Side chains at a nanobody interface with an anti-sigma factor antagonist

The target is an anti-sigma factor antagonist from Streptomycetaceae: MIVRLDGAVDLEDRHPLQQALARVVQSRPPRLIVDLTGLAFCHSVCLNALLTARRRARAVGVEMVLAAPPPQTRRVLEITGADEVFTICSDVRSALADTCPPHSP

The starting binder is a nanobody: QVQLQESGGGLVQAGGSLRLSCAASGSSDTFDLMGWYRQAPGKQREFVAISHDDYPDPAGSVKGRFTISRDNAKNTVYLQMNSLEPEDTAVYYCNVFWDTKFYWGQGTQVTVSA

The two are predicted to dock like this:
Amino acid sequence: MIVRLDGAVDLEDRHPLQQALARVVQSRPPRLIVDLTGLAFCHSVCLNALLTARRRARAVGVEMVLAAPPPQTRRVLEITGADEVFTICSDVRSALADTCPPHSP
Amino acid sequence: QVQLQESGGGLVQAGGSLRLSCAASGSSDTFDLMGWYRQAPGKQREFVAISHDDYPDPAGSVKGRFTISRDNAKNTVYLQMNSLEPEDTAVYYCNVFWDTKFYWGQGTQVTVSA
């Protein structure tokens, strides 16, 4: 299952984003791919929602993968140590084909 | 605008303990992404821990020795450092990631003597 995050996310988007990711995880897909291609600026709200979704996914056995983070988003993930927390693929095709490394970088 | 005040650094003998504190002010928001970084002489700044529920406990050379905690009422994060080794000598920085920006403290020196 693929969920795409688009545009700039601000503080008022926290609740709808968390609810959308929670619904996807509750459906228990074997794999959740979060497409970051359109997320040019990763706000703290977005990172928090991804972390919460990861916790929920782990609790129910859903594999969660982040795909195609643009340069600013990738930098945020690296600085916060989140690249050791998430499985990150450089592109969506690698995530779909399951050829991305299965561990945090 | 976020202001960070660090405290608790100092000189300690190997095997000793220190507790670092960092208080955040200047915003009414709760900061979910508060953490600690360190920079040893001649090395790059490295991630130590973030006080978020979904981050693992500190790993690597500090596994089992360092513990992060927080007090939301005070907007304060703590780093408990036990069984300190000379390799832990570094400037320790508090950090908050909020909105799209990283806010850094001034750093507090931790020096562990043999």

Residues are numbered sequentially along each chain, not by an antibody scheme. Every structure and change in binding here is computed from modelled interfaces, not measured.

The nanobody lies across the target's helices. From CDR1, D32 forms a salt bridge with target R14, and L33 touches S44, L47 and N48. CDR2 faces target N48, L51 and R55. CDR3 reaches from target H43 to V76, I79 and T80, while framework residues Y37 and F47 meet target I79 to G81. Each mutant is built on the best design so far, called the template, and compared with it.

Problem: Binder D57, in CDR2, has no lasting target contact. D99, in CDR3, hydrogen-bonds to target H43 and, through its backbone, to S44. What do D57L and D99G do together?

Solution: Predicted binding is stronger, and this mutant becomes the template. The pose shifts, L57 reaches target V85, and G99 keeps the backbone bonds to S44 while losing H43. The new nonpolar contact may help, but neither swap is tested alone.

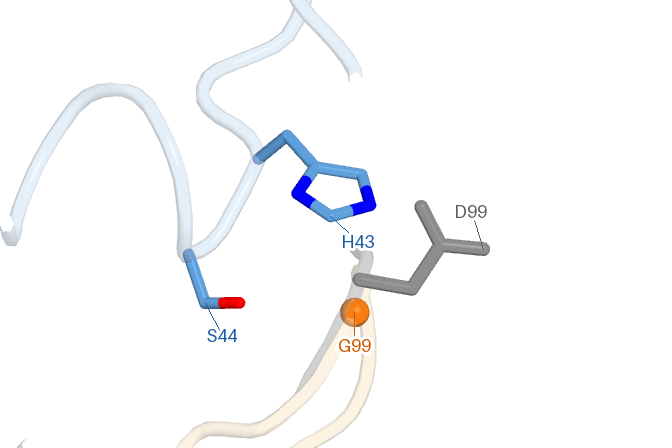
D99G beside target H43 and S44, with the old side chain gray, the new one orange and target residues blue. Dashes in these pictures mark polar contacts in a single prediction; the text follows the consensus of the predictions, so the two can differ.

Problem: Binder D32 rests against target N48 and hydrogen-bonds to it. How does D32Y fare?

Solution: The swap is predicted to be damaging, so the template stays. Y32 touches target R14 and N48, but hydrogen-bonds to R14 instead of N48. A compact polar group able to bond with N48 probably suits this spot better than a ring.

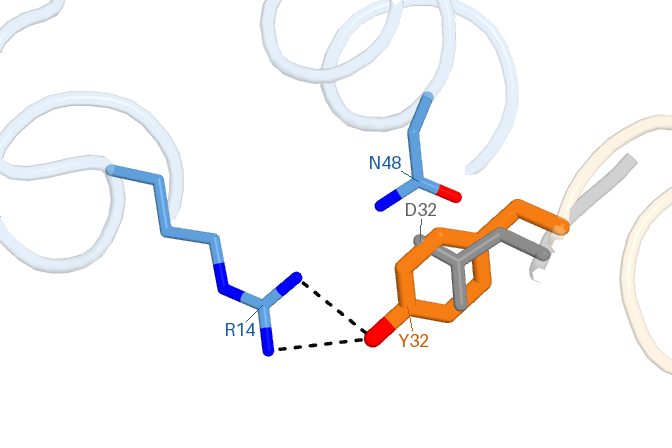
D32Y with target R14 and N48.

Problem: Binder H52, in CDR2, hydrogen-bonds to target N48 and R55 and touches N48, L51 and T52. What follows from H52R?

Solution: Predicted binding is weaker, and the swap is dropped. R52 hydrogen-bonds to target N48 and T52, but brings a positive charge close to target R55. Repulsion may outweigh those bonds.

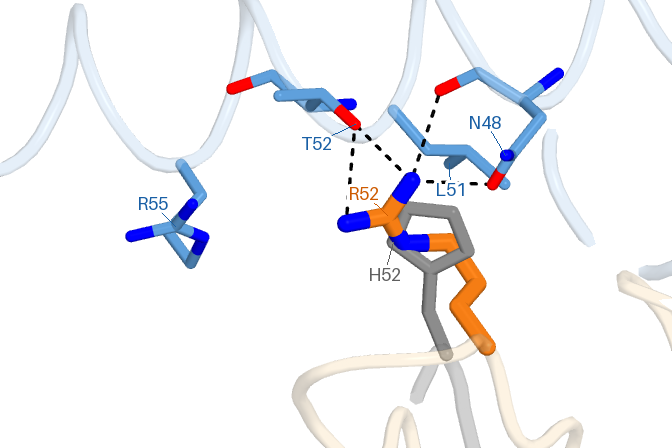
H52R with target N48, L51, T52 and R55.

Problem: Binder L33 sits against target L47 and L51. What happens with L33R?

Solution: This swap is predicted to be damaging and is not kept. R33 touches target L51 and T80 and bonds to the T80 backbone, but leaves L47. Binder H52 also loses a hydrogen bond to N48. A charged group is probably a poor match for this leucine-lined surface.

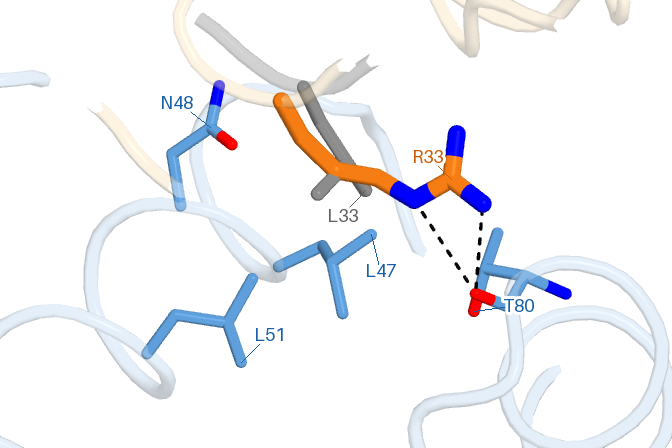
L33R with target L47, N48, L51 and T80.

Problem: Binder D32 bonds to target N48, and F102, in CDR3, covers target V76, I79 and T80. What is the effect of D32S with F102M?

Solution: The pair gives weaker predicted binding, leaving the template as it is. S32 only grazes N48, while M102 retains the phenylalanine's partners. The lost hydrogen bond or the lost ring could be responsible.

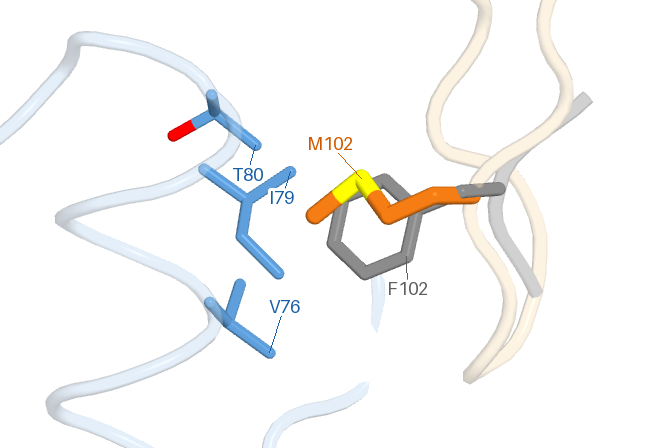
F102M with target V76, I79 and T80.

Problem: Binder D32 contacts and hydrogen-bonds to target N48. What does D32N do?

Solution: It is predicted to be tolerated, with about the same binding, and the template keeps D32. N32 preserves the contact and the bond. In this template, size and hydrogen bonding seem to matter more here than negative charge.

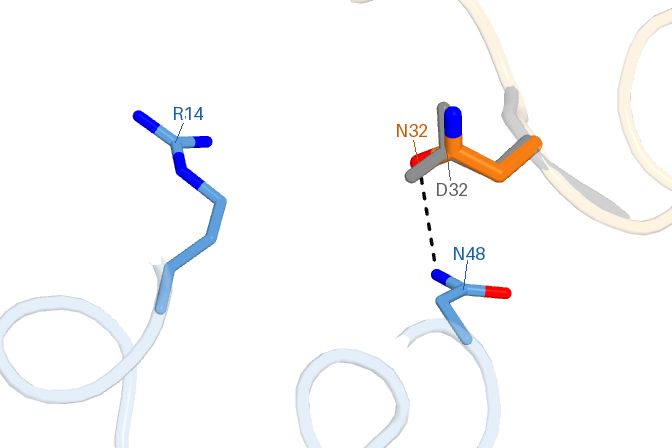
D32N with target R14 and N48.

Problem: Binder F97, in CDR3, nestles among target H43, S44, L47, V76 and T80. How does F97W fare?

Solution: Predicted binding is far weaker, and F97 stays. The mutant cannot be placed reliably on the target, so its contacts are unknown. The larger ring may not fit the space.

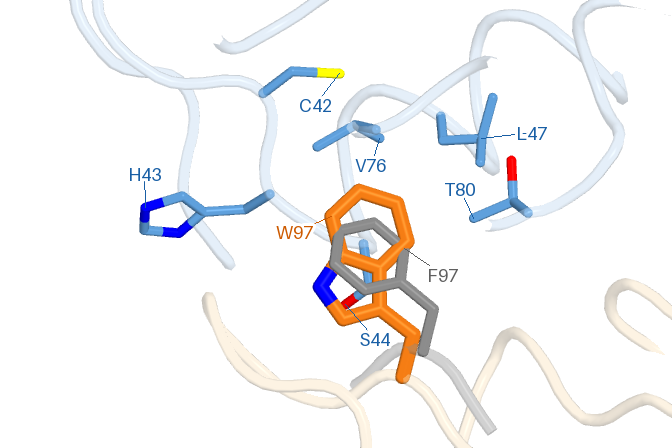
F97W with target C42, H43, S44, L47, V76 and T80.

Problem: With binder F97 still between the target's H43–L47 stretch and V76 and T80, what follows from F97V?

Solution: The swap is predicted to be severely damaging and is discarded. Again no dependable binding arrangement emerges. Valine probably leaves the space underfilled. With both a larger and a smaller side chain faring badly, the site appears to be sized for phenylalanine.

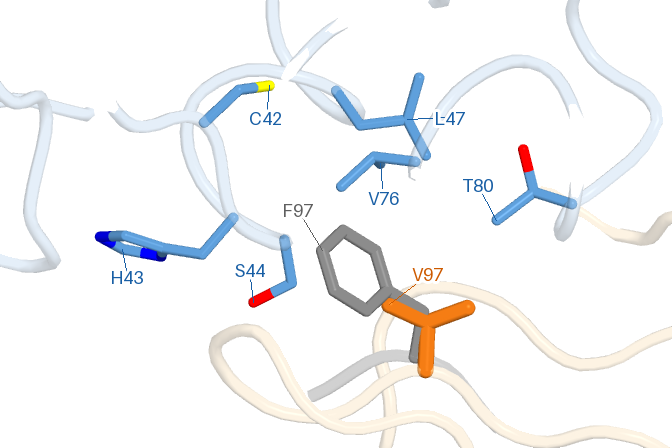
F97V with target C42, H43, S44, L47, V76 and T80.

Problem: Binder F97 and F102 share target V76 and T80, with F97 also touching H43, S44 and L47, and F102 touching I79. What do F97V and F102G do together?

Solution: Predicted binding is much weaker, and the template stands. The mutant's position on the target is uncertain. F97V does this by itself, so the pair reveals little about F102G.

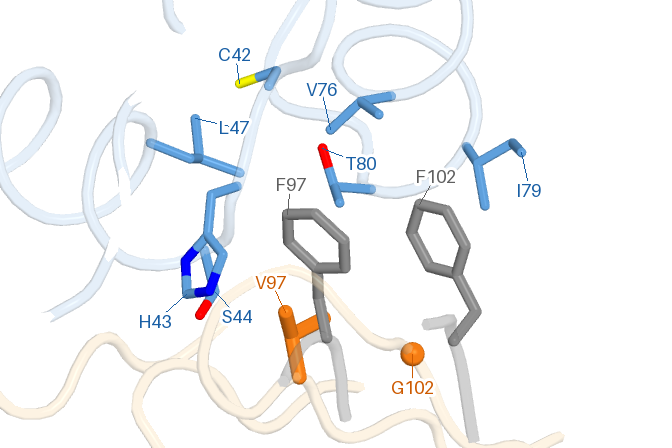
F97V and F102G, laid onto the template's pose, with target C42, H43, S44, L47, V76, I79 and T80.

Problem: In CDR2, binder Y55 leans on target R55, and L57 on target V85. What happens with Y55W and L57Y?

Solution: The pair is predicted to be tolerated, with no clear change, and is not carried forward. Each new ring keeps its predecessor's partner, and binder D53 gains a salt bridge with target R55. These positions seem to have room for bulk without profiting from it.

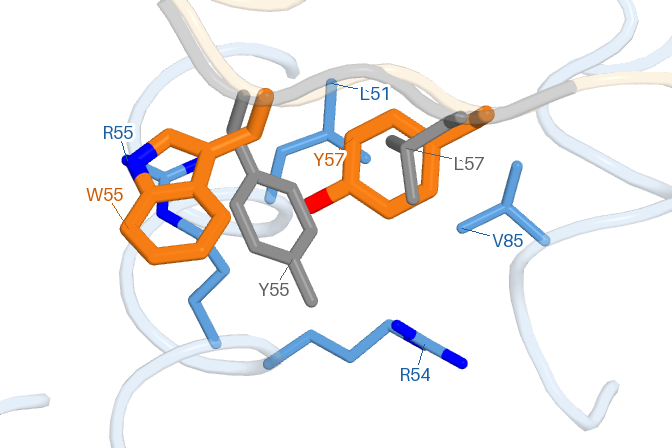
Y55W and L57Y with target L51, R54, R55 and V85.

Problem: Binder L33 touches target L47 and L51, while F102 touches V76, I79 and T80. What is the effect of L33A with F102L?

Solution: Together they are predicted to be very damaging, and neither is kept. No trustworthy pose is found. Both swaps remove nonpolar bulk, a plausible cause, though their shares cannot be separated.

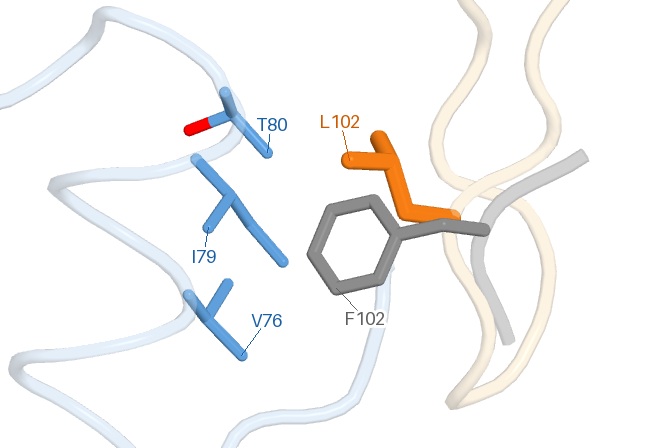
F102L with target V76, I79 and T80.

Problem: Binder H52 hydrogen-bonds to target N48 and R55 and lies against N48, L51 and T52. What does H52I do?

Solution: The swap is predicted to be advantageous, and the mutant becomes the template. I52 touches only target L51. Binder D32 trades its N48 hydrogen bond for one to S44 and comes against S44 and V45. Histidine's bonds are evidently dispensable, perhaps because a nonpolar side chain suits L51 and, unlike arginine, brings no charge near R55.

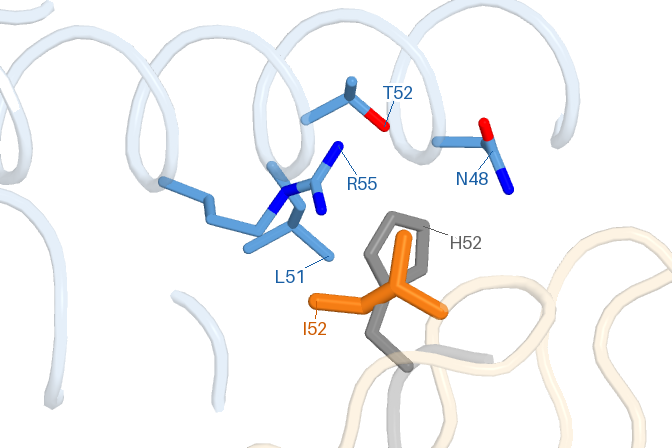
H52I with target N48, L51, T52 and R55.

Problem: Binder I52 touches target L51, and L57 touches target V85. How do I52V and L57I fare together?

Solution: Predicted binding is stronger, making this the new template. V52 meets target N48 as well as L51, I57 stays on V85, and binder L33 moves from L51 to T80. The fit may be snugger, but the gain cannot be assigned to either swap.

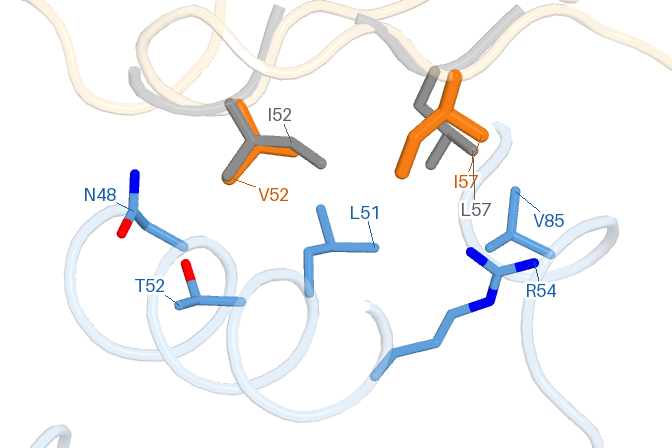
I52V and L57I with target N48, L51, T52, R54 and V85.

Problem: Binder I50, in CDR2, just brushes target L51 and T80, and the G99 backbone hydrogen-bonds to target S44. What follows from I50Y with G99L?

Solution: The pair is predicted to be severely damaging and is set aside. The pose shifts, Y50 meets target I79 and T80, and L99 has no lasting contact. Binder D32 also loses its salt bridge with target R14. Losing the S44 backbone bonds is probably costly, though either larger side chain could have displaced the binder.

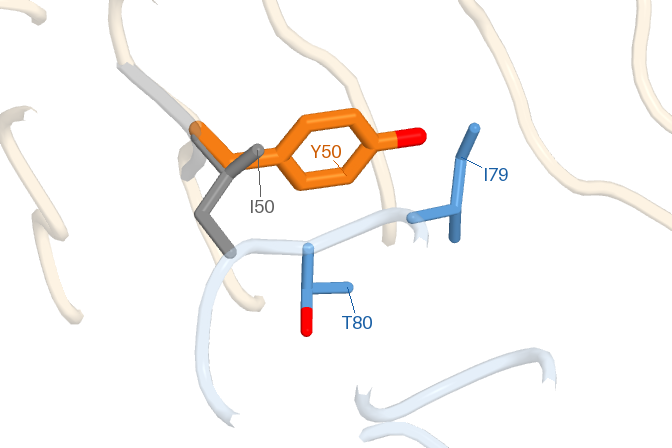
I50Y with target I79 and T80, the old binder laid onto the new pose.

Problem: Binder L33 rests on target T80, and I57 on target V85. What happens with L33M and I57R?

Solution: Predicted binding is far weaker, so the template is unchanged. The mutant has no reliable placement, leaving no contacts to explain the result. Arginine might be repelled by target R54 and R55, but methionine could also contribute.

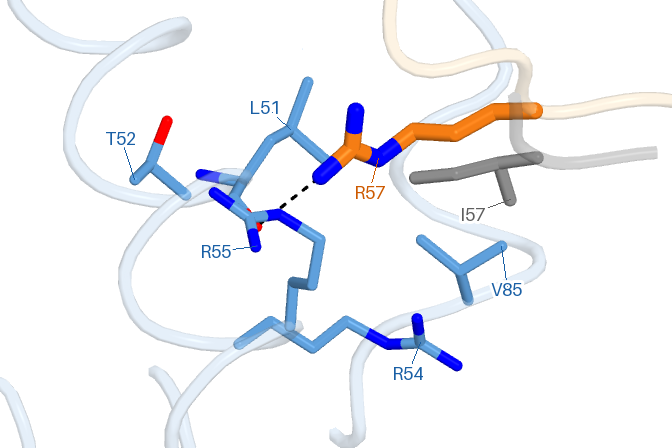
I57R with target L51, T52, R54, R55 and V85.

Problem: Binder F102 spans target V76, I79 and T80. What does F102V do?

Solution: The swap is predicted to be damaging, and F102 stays. V102 holds on to I79 alone. Valine is probably too short to cover the patch, and contacts gained elsewhere by binder L33, I50 and F97 do not make up for it.

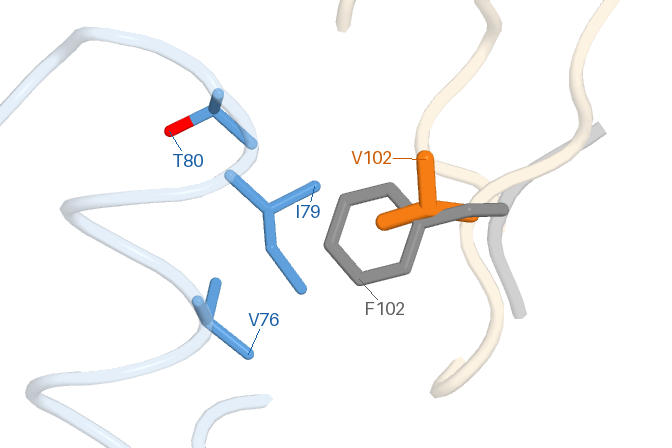
F102V with target V76, I79 and T80.

The best design overall carries H52V, D57I and D99G relative to the start. Its modelled interface is confident, and its predicted binding is far stronger than the starting design's.

Its sequence is: QVQLQESGGGLVQAGGSLRLSCAASGSSDTFDLMGWYRQAPGKQREFVAISVDDYPIPAGSVKGRFTISRDNAKNTVYLQMNSLEPEDTAVYYCNVFWGTKFYWGQGTQVTVSA

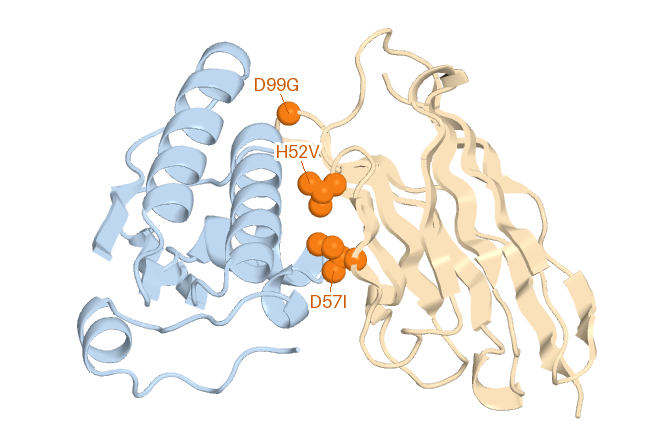
The whole final complex, with the target pale blue, the binder pale orange and side chains that differ from the start as orange spheres.

Against this target, the predictions favor phenylalanine at binder position 97, among target H43, S44, L47 and V76, and at 102, across V76, I79 and T80. They favor a compact, branched nonpolar residue at 52 against target L51, and leucine at 33. Position 32 suits a short polar side chain, with the final aspartate reaching target R14, S44 and N48. The best design also has isoleucine at 57 on target V85 and a glycine at 99 whose backbone bonds to S44, though both arrived in paired swaps.

The predictions argue against resizing binder F97, shrinking F102, or placing tyrosine at 32 or arginine at 33 or 52. On the less certain evidence of paired swaps, they also discourage arginine at 57 and added bulk at 50 and 99.